Designing a minibinder against an Activator of Hsp90 ATPase 1 family protein

A tryptophan in a surface loop is the most distinctive residue of this site, which lies on an Activator of Hsp90 ATPase 1 family protein from Alphaproteobacteria. The binder was an 85-residue helical miniprotein. All structures and binding outcomes described here were computed, and none was measured.

Target sequence: MNVPSNYVLSITRTIKAPRPIVWRCWTEPELLKQWFCPKPWSVPEADIDLKAGGRMNIVMAGPDGERVENIGSYLEVTPLERLVFSDAYSEGFMPRPTSFMTGVVELSDDGEDKTRMTWSARHSNEDDVKKHLEMGFEAGWNAAADQLDALAQSLV

Starting binder sequence: MSELEKLKRLIRSFVPEYRLSEELKRRLERAIEKASEKRFEELRFAAYIFLSQVNRSSTDEEREKTFEQLAKYMEKQNEKEKEEQ

Here is the predicted structure of the unmutated complex.
């Protein structure tokens, strides 16, 4: 297994919708809830305050009542272009005792009415990136991206 | 090594890193041992979610609770497998 030396994992996708639609899917709670978790898991709650230092708190629920809270904060919000969010901070840039990754979403036009999306996870050490790979990063994030692509197309 | 066996090994590798109760450790091992290929995809994603939460946890209490959820999840999947046969 090759571990990236910069501790970054990413997927790059062409989403069949223009950037404003893909941006809405990432930033509007009622849309994010529809795609962010591969079925049969779901997102019953998404608490988003879309600004640097704002909340990005997501609840993921399993099919048999499982419930996991993901607490984080946005570090950068550049409309239609770039989101950066991390579990290293909670609302107001309050440091958390531990963290696993920082997410980076980058959007650009990919021809007429399509979006090139690069979605990355940045890690602080080799052990975390190895764990993320072994946990199935690529399969899991691509499954979510498939759902995003379907949702985005439905909104064109 | 099959992808299921790699996943079982991964889950087992997290256990010694933390102060978990002996009862929970035994519960986890029994559930892992019974996991089957038919439910691999469901287990893989559940493990992703729960182990990510372990990586974000800062207390033994949080980790114990998260591993209890994983064990319960696996037990339910194992029970569903038996009922389908």
């Amino acid at each position: 297994m090759n571990v990236p030396s910069n501790y970054v994992l990413s997927i790059t996708r062409t989403i069949k919708a223009p950037r404003p639609i893909v941006w809405r899917c990432w930033t509007e709670p009622e849309l994010l809830k529809q795609w962010f978790c591969p079925k049969p898991w779901s997102v019953p709650e998404a608490d988003i305050d879309l600004k640097a230092g704002g909340r990005m708190n997501i609840v993921m629920a399993g099919p048999d009542g499982e419930r996991v809270e993901n607490i984080g904060s946005y570090l950068e919000v550049t409309p239609l272009e770039r989101l950066v969010f991390s579990d290293a901070y909670s609302e107001g840039f309050m440091p958390r005792p531990t963290s696993f990754m920082t997410g980076v979403v980058e959007l650009s036009d990919d021809g007429e009415d399509k979006t090139r999306m690069t979605w990355s996870a940045r890690h602080s050490n080799e052990d975390d990136v190895k764990k993320h790979l072994e946990m199935g990063f690529e399969a899991g994030w691509n499954a979510a991206a498939d759902q995003l692509d379907a949702l985005a197309q439905s909104l064109v | 090594m099959s992808e299921l066996e790699k996943l079982k090994r991964l889950i087992r590798s997290f256990v010694p890193e933390y102060r978990l109760s002996e009862e929970l450790k035994r519960r986890l091992e029994r559930a892992i041992e019974k996991a089957s290929e038919k439910r691999f995809e469901e287990l893989r994603f559940a493990a992703y979610i729960f182990l990510s939460q372990v990586n974000r946890s800062s207390t033994d209490e949080e980790r114990e609770k998260t591993f209890e959820q994983l064990a319960k999840y696996m037990e339910k999947q194992n029970e569903k497998e038996k009922e389908e046969q």

In the starting model, the binder's third helix lay across the site, with F45, I49 and F50 gathered around that tryptophan, target W41. Helices 1 and 4 added contacts on the flanks. Each new design introduced one or two swaps into the working design, the best sequence up to that point.

The first design made two swaps in helix 3, R44E+F50R. Judged against the starting sequence, it conferred greatly diminished predicted binding. Binder F50 had rested on target W41, E66 and V68, while binder R44 only grazed target M135 and A139. Afterward the binder could not be placed reliably. Putting a charge against tryptophan and valine was a plausible cause, although the two swaps were not separated.

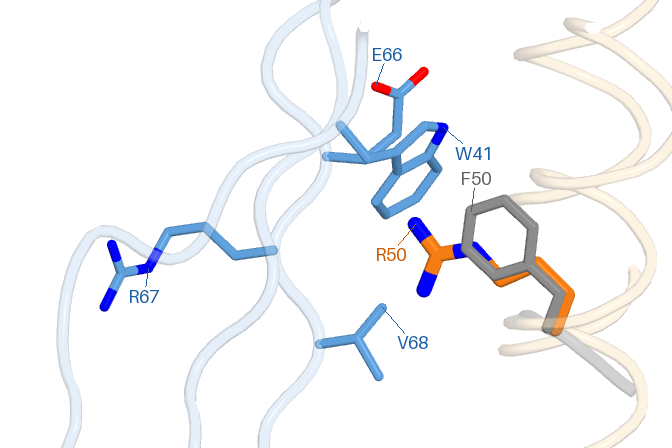
F50R is shown with the old side chain in gray, the new one in orange, and target W41, E66, R67 and V68 in blue. Only one of the repeated predictions is pictured each time, with dashes for its possible hydrogen bonds; the discussion ignores those that don't recur across predictions.

Benchmarked against the working design, R44A+K76M ranked far lower for predicted binding. Binder A44 made no lasting contact. In helix 4, binder K76 had lain against target D64 and hydrogen-bonded to its backbone. Methionine kept the packing but has no side-chain donor for that bond. Losing the bond, or two positive charges near an acidic site, may have contributed.

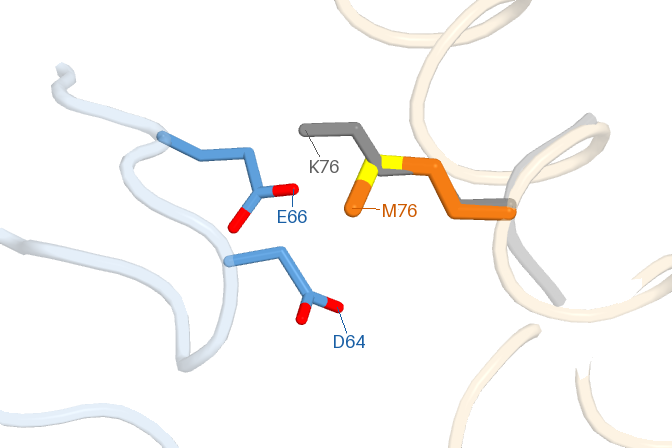
K76M is shown beside target D64 and E66.

R56Y, placed in the working design, seemed strongly unfavorable to modelled binding. At the end of helix 3, the arginine had formed a salt bridge with target D87 and a hydrogen bond with target N70. Tyrosine lost both, though it lay against target D87 and F100 and kept a backbone hydrogen bond to T98. Binder S52 also lost contact with target F100, suggesting that the rigid ring fitted this polar corner poorly.

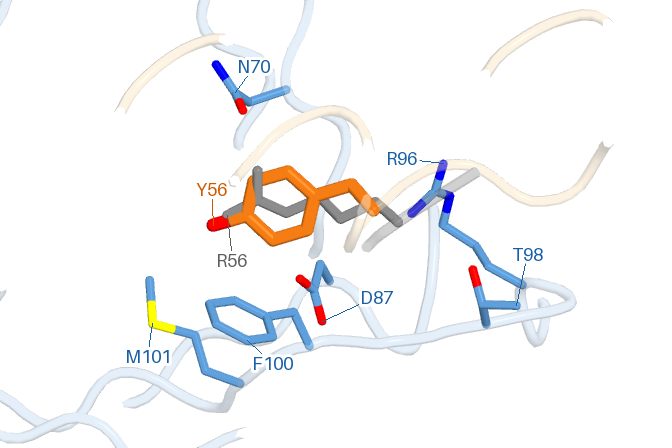
R56Y is shown among target N70, D87, T98 and F100.

For S52F+R56K, binding was expected to hold about level. The new ring at binder position 52 reached target M101 as well as F100. Binder K56 kept the hydrogen bonds to target N70 and T98 and touched S99, but lacked the salt bridge to D87. Added packing may have offset the lost charge pair. Neither swap was kept.

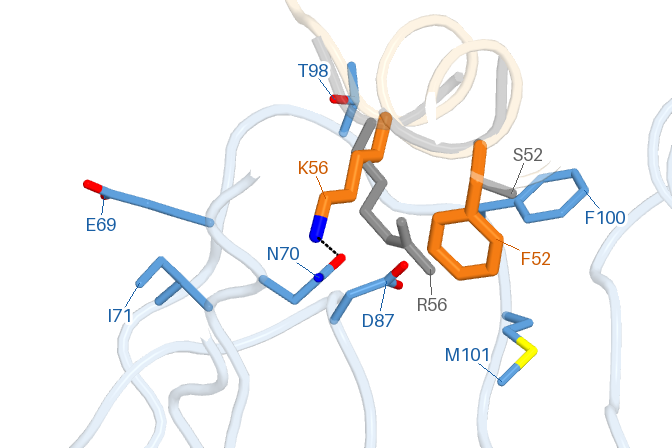
S52F+R56K is shown with target N70, D87, T98, F100 and M101.

In terms of predicted binding, A46L+I49R was a large step backward. Binder I49 had sat in a hydrophobic patch formed by target W41, M60 and V68, and binder A46 had just brushed the tryptophan. No dependable bound arrangement emerged for the variant. Burying arginine in such a patch is usually costly, though the larger leucine could also have caused crowding.

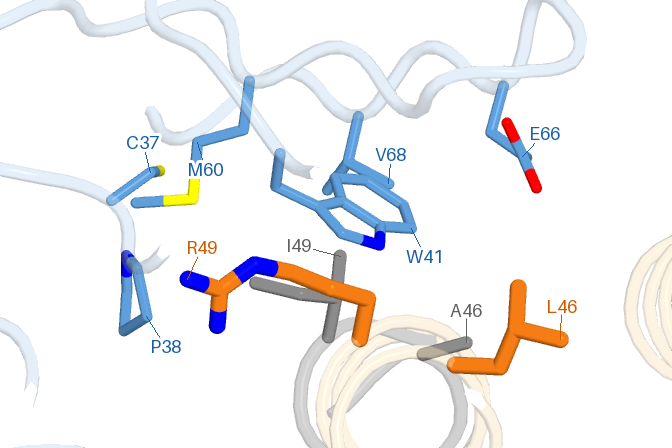
A46L+I49R is shown near target W41, M60 and V68.

Taken on its own, Y48F appeared to disfavor computed binding strongly. Binder Y48, in helix 3, had hydrogen-bonded to target H132 and W141 while packing against H132 and M135. Phenylalanine lacks only the hydroxyl, yet the binder's position became uncertain. So small a change pointed to those hydrogen bonds as an anchor.

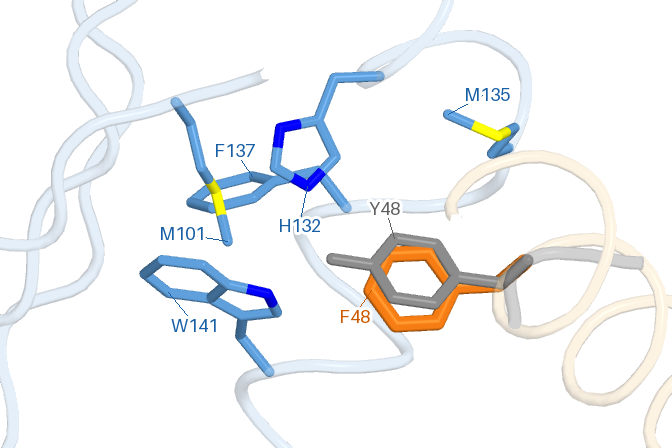
Y48F is shown with target H132, M135 and W141.

Judged against the working design, F50V+S52V conferred much weaker predicted binding. Binder F50 had covered target W41, E66 and V68, and binder S52 had met target F100, but the variant gave no trustworthy complex to compare. Valine has less reach than phenylalanine, and its branching near the backbone suits helices poorly, so either swap could have hurt.

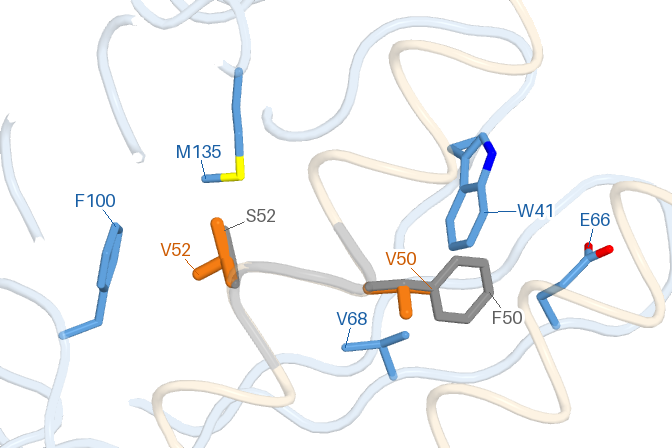
F50V+S52V is shown with target W41, E66, V68 and F100.

The F50Q variant ranked far below the working design for modelled binding. Glutamine only skimmed target W41, E66 and V68, where the ring had packed, and binder S52 slipped away from target F100. Binder Q69 gained contact with target E66 and a hydrogen bond to the backbone of R67, apparently too little to compensate. This single swap suggested that position 50 needed a broad nonpolar face.

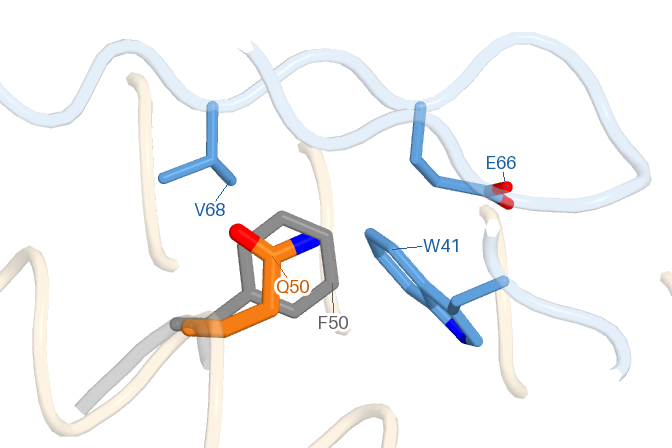
F50Q is shown beside target W41, E66 and V68.

In the working design, E17Q+S58K seemed highly unfavorable to predicted binding. The salt bridge from binder E17, in helix 1, to target K131 became a hydrogen bond. Binder K58, in the loop after helix 3, touched target P97 as serine had, and binder R56 gained contact with target F100. The lost charge pair may have mattered, but these modest changes did not explain so large a fall.

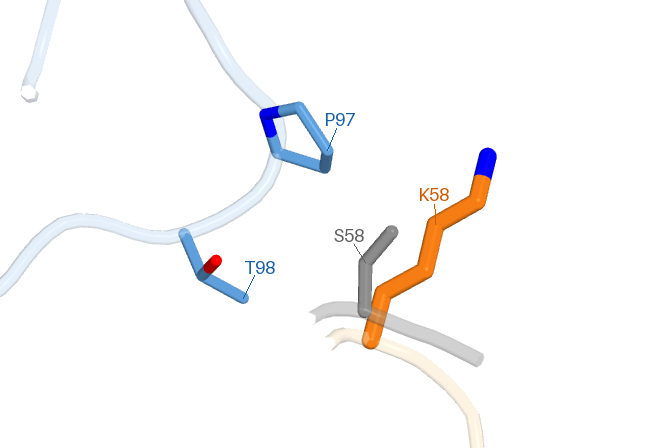
S58K is shown next to target P97 and T98.

For L10Y, binding was expected to fall sharply. In helix 1, the leucine had leaned on target E134 and M135. Tyrosine kept both, packed against target K131 and bonded to its backbone. Binder N55 and Q69 also gained hydrogen bonds, while binder S52 lost target F100. The contacts offered no clear explanation, a reminder that added interactions need not improve a design.

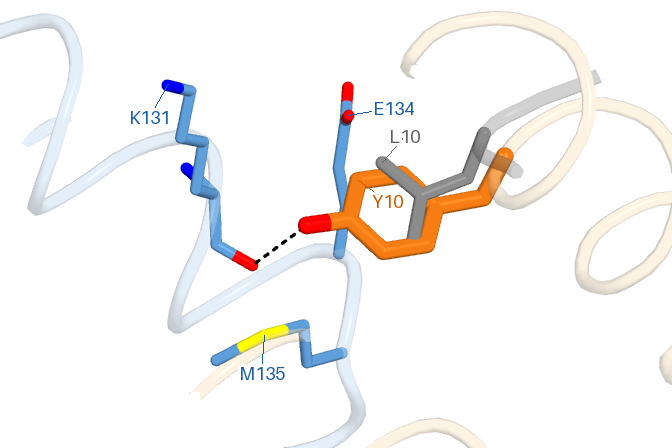
L10Y is shown with target K131, E134 and M135.

In terms of predicted binding, F45I was an improvement over the working design. Isoleucine in helix 3 met the same target residues as phenylalanine, P38 and W41, while binder R56 lost its backbone hydrogen bond to target T98. The smaller hydrophobic side chain may have fitted the loop more comfortably, though the contacts alone did not show why. F45I was carried forward into the new working design.

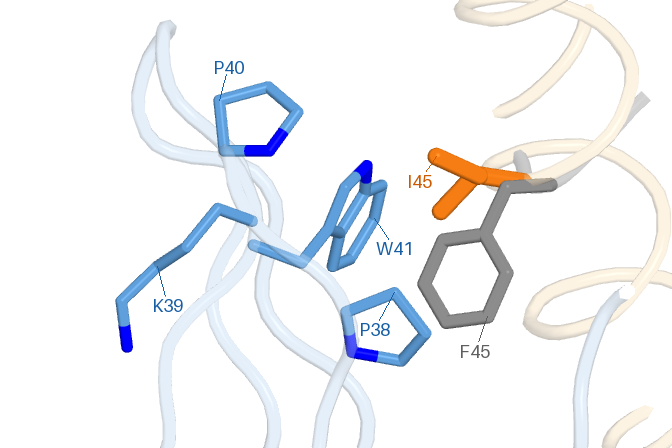
F45I is shown against target P38, K39, P40 and W41.

Taken as a pair, L10A+I49T appeared to disfavor computed binding. Binder A10 still reached target E134 but no longer M135. Binder T49 stayed on target W41, M60 and V68, bringing a hydroxyl into a nonpolar patch. Binder R44 and R56 gained contacts, while K76 lost its hydrogen bond to target D64. Poorer hydrophobic packing at either swapped position could account for the decline.

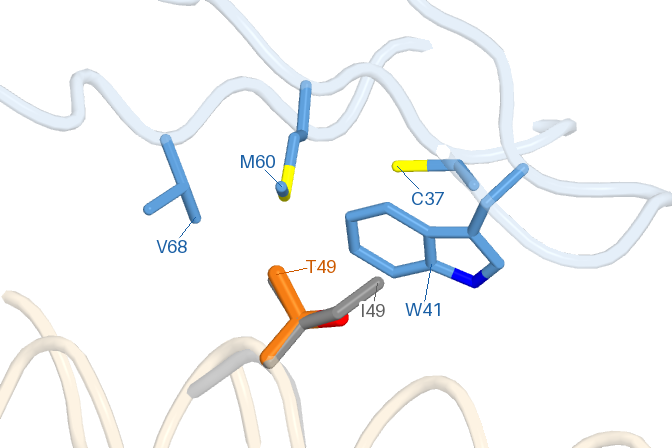
I49T is shown among target C37, W41, M60 and V68.

Judged against the working design, Y48N conferred diminished predicted binding. Asparagine lost the hydrogen bonds to target H132 and W141, but stayed against M135 and bonded to its backbone. Binder R56 regained its backbone bond to target T98. The short polar side chain seemed only a partial substitute for a hydroxyl held out on a ring.

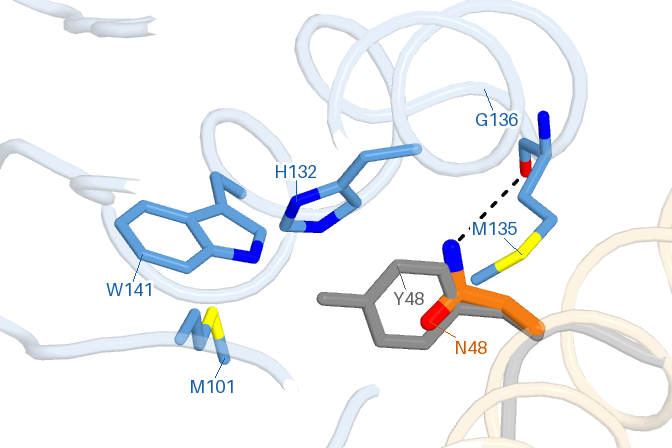
Y48N is shown with target H132, M135, G136 and W141.

Benchmarked against the working design, R44Q ranked about equally for modelled binding. Arginine had made only glancing contact with target G136, A139 and G140, and glutamine did likewise with M135, G136 and A139. The position appeared peripheral, hinting that the partner swaps mattered in the earlier pairs involving binder R44. The arginine stayed.

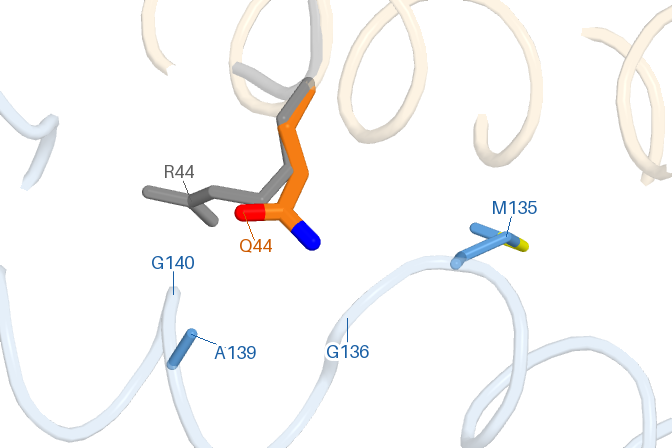
R44Q is shown near target M135, G136, A139 and G140.

Y48L+S52L, placed in the working design, seemed very unfavorable to predicted binding. Binder L48 retained only target M135, giving up H132 and W141. Binder L52 touched target M135 as well as F100, while binder I45 lost target P38. The result agreed with the other replacements of the tyrosine, although a cost from S52L could not be excluded.

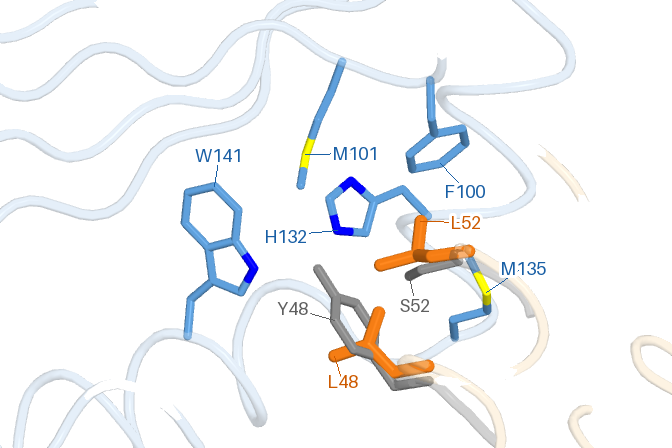
Y48L+S52L is shown with target F100, H132, M135 and W141.

For A46Y, binding was expected to fall steeply. In the working design, this helix 3 alanine sat against target W41. Tyrosine extended to target P63 and E66 and hydrogen-bonded to the latter. However, binder S52 lost target F100, binder Y73 lost target P63, and binder K76 lost its bond to target D64. Such scattered losses suggested that the bulky ring had shifted the binder on the site.

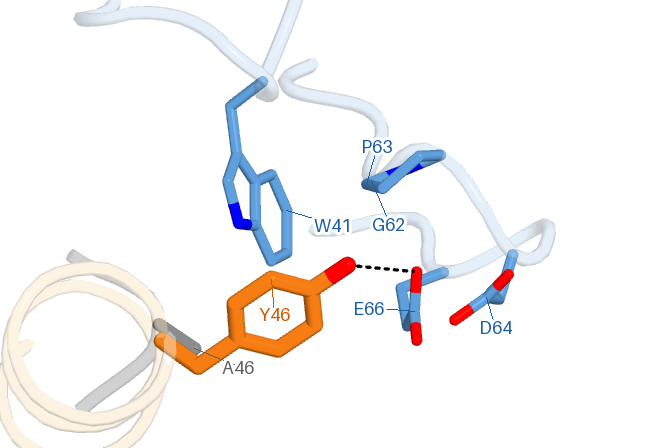
A46Y is shown beside target W41, P63, D64 and E66.

In terms of predicted binding, N55L+R56S was an improvement over the working design. Binder N55 had touched only target F100, whereas leucine also reached K131 and M135. Binder R56, which by then hydrogen-bonded to target N70 and lay against D87, gave way to a serine that hydrogen-bonded to target D87 and R96, with a backbone bond to R96 too. Binder Q53 gained a bond to the backbone of target E69. Wider nonpolar packing and a compact polar neighbor plausibly suited this end of helix 3, but neither swap could be credited alone. Both were kept.

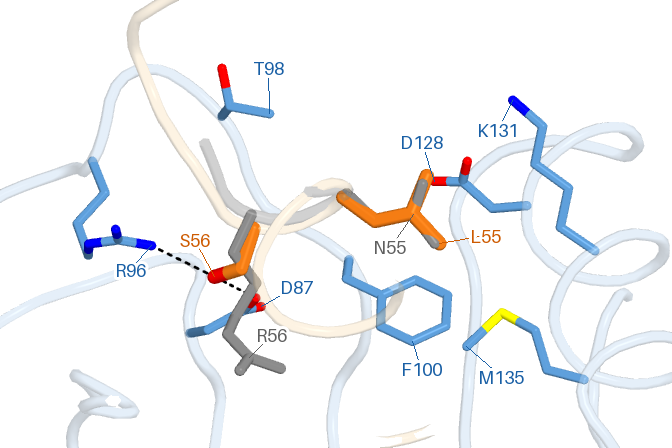
N55L+R56S is shown with target D87, R96, F100, K131 and M135.

The best design overall was F45I+N55L+R56S. Its predicted binding was far better than that of the start, and its interface was modelled with confidence.

Final binder sequence: MSELEKLKRLIRSFVPEYRLSEELKRRLERAIEKASEKRFEELRIAAYIFLSQVLSSSTDEEREKTFEQLAKYMEKQNEKEKEEQ

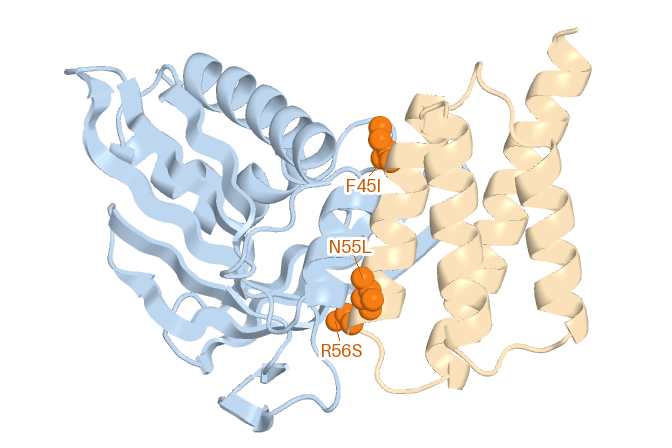
The whole final complex is shown with the target in pale blue, the binder in pale orange, and the side chains changed by F45I+N55L+R56S as orange spheres.

The predictions favored an interface carried by binder helix 3. Around target W41, they preferred isoleucine at binder positions 45 and 49, a small alanine at 46 and phenylalanine at 50. At binder position 48 they favored tyrosine, whose hydroxyl could reach target H132 and W141. At the helix's end they favored binder L55 and S56 together, the first against target F100 and M135 and the second bonded to target D87 and R96. On the flanks, binder L10, E17 and K76 were best retained, although the evidence for the latter two, as for I49, came only from paired swaps. Binder position 44 tolerated glutamine.

The changes to avoid, by these predictions, were polar or charged side chains at binder positions 49 and 50, loss of the tyrosine at 48, and a bulky tyrosine at 10, 46 or 56, even where it made new contacts.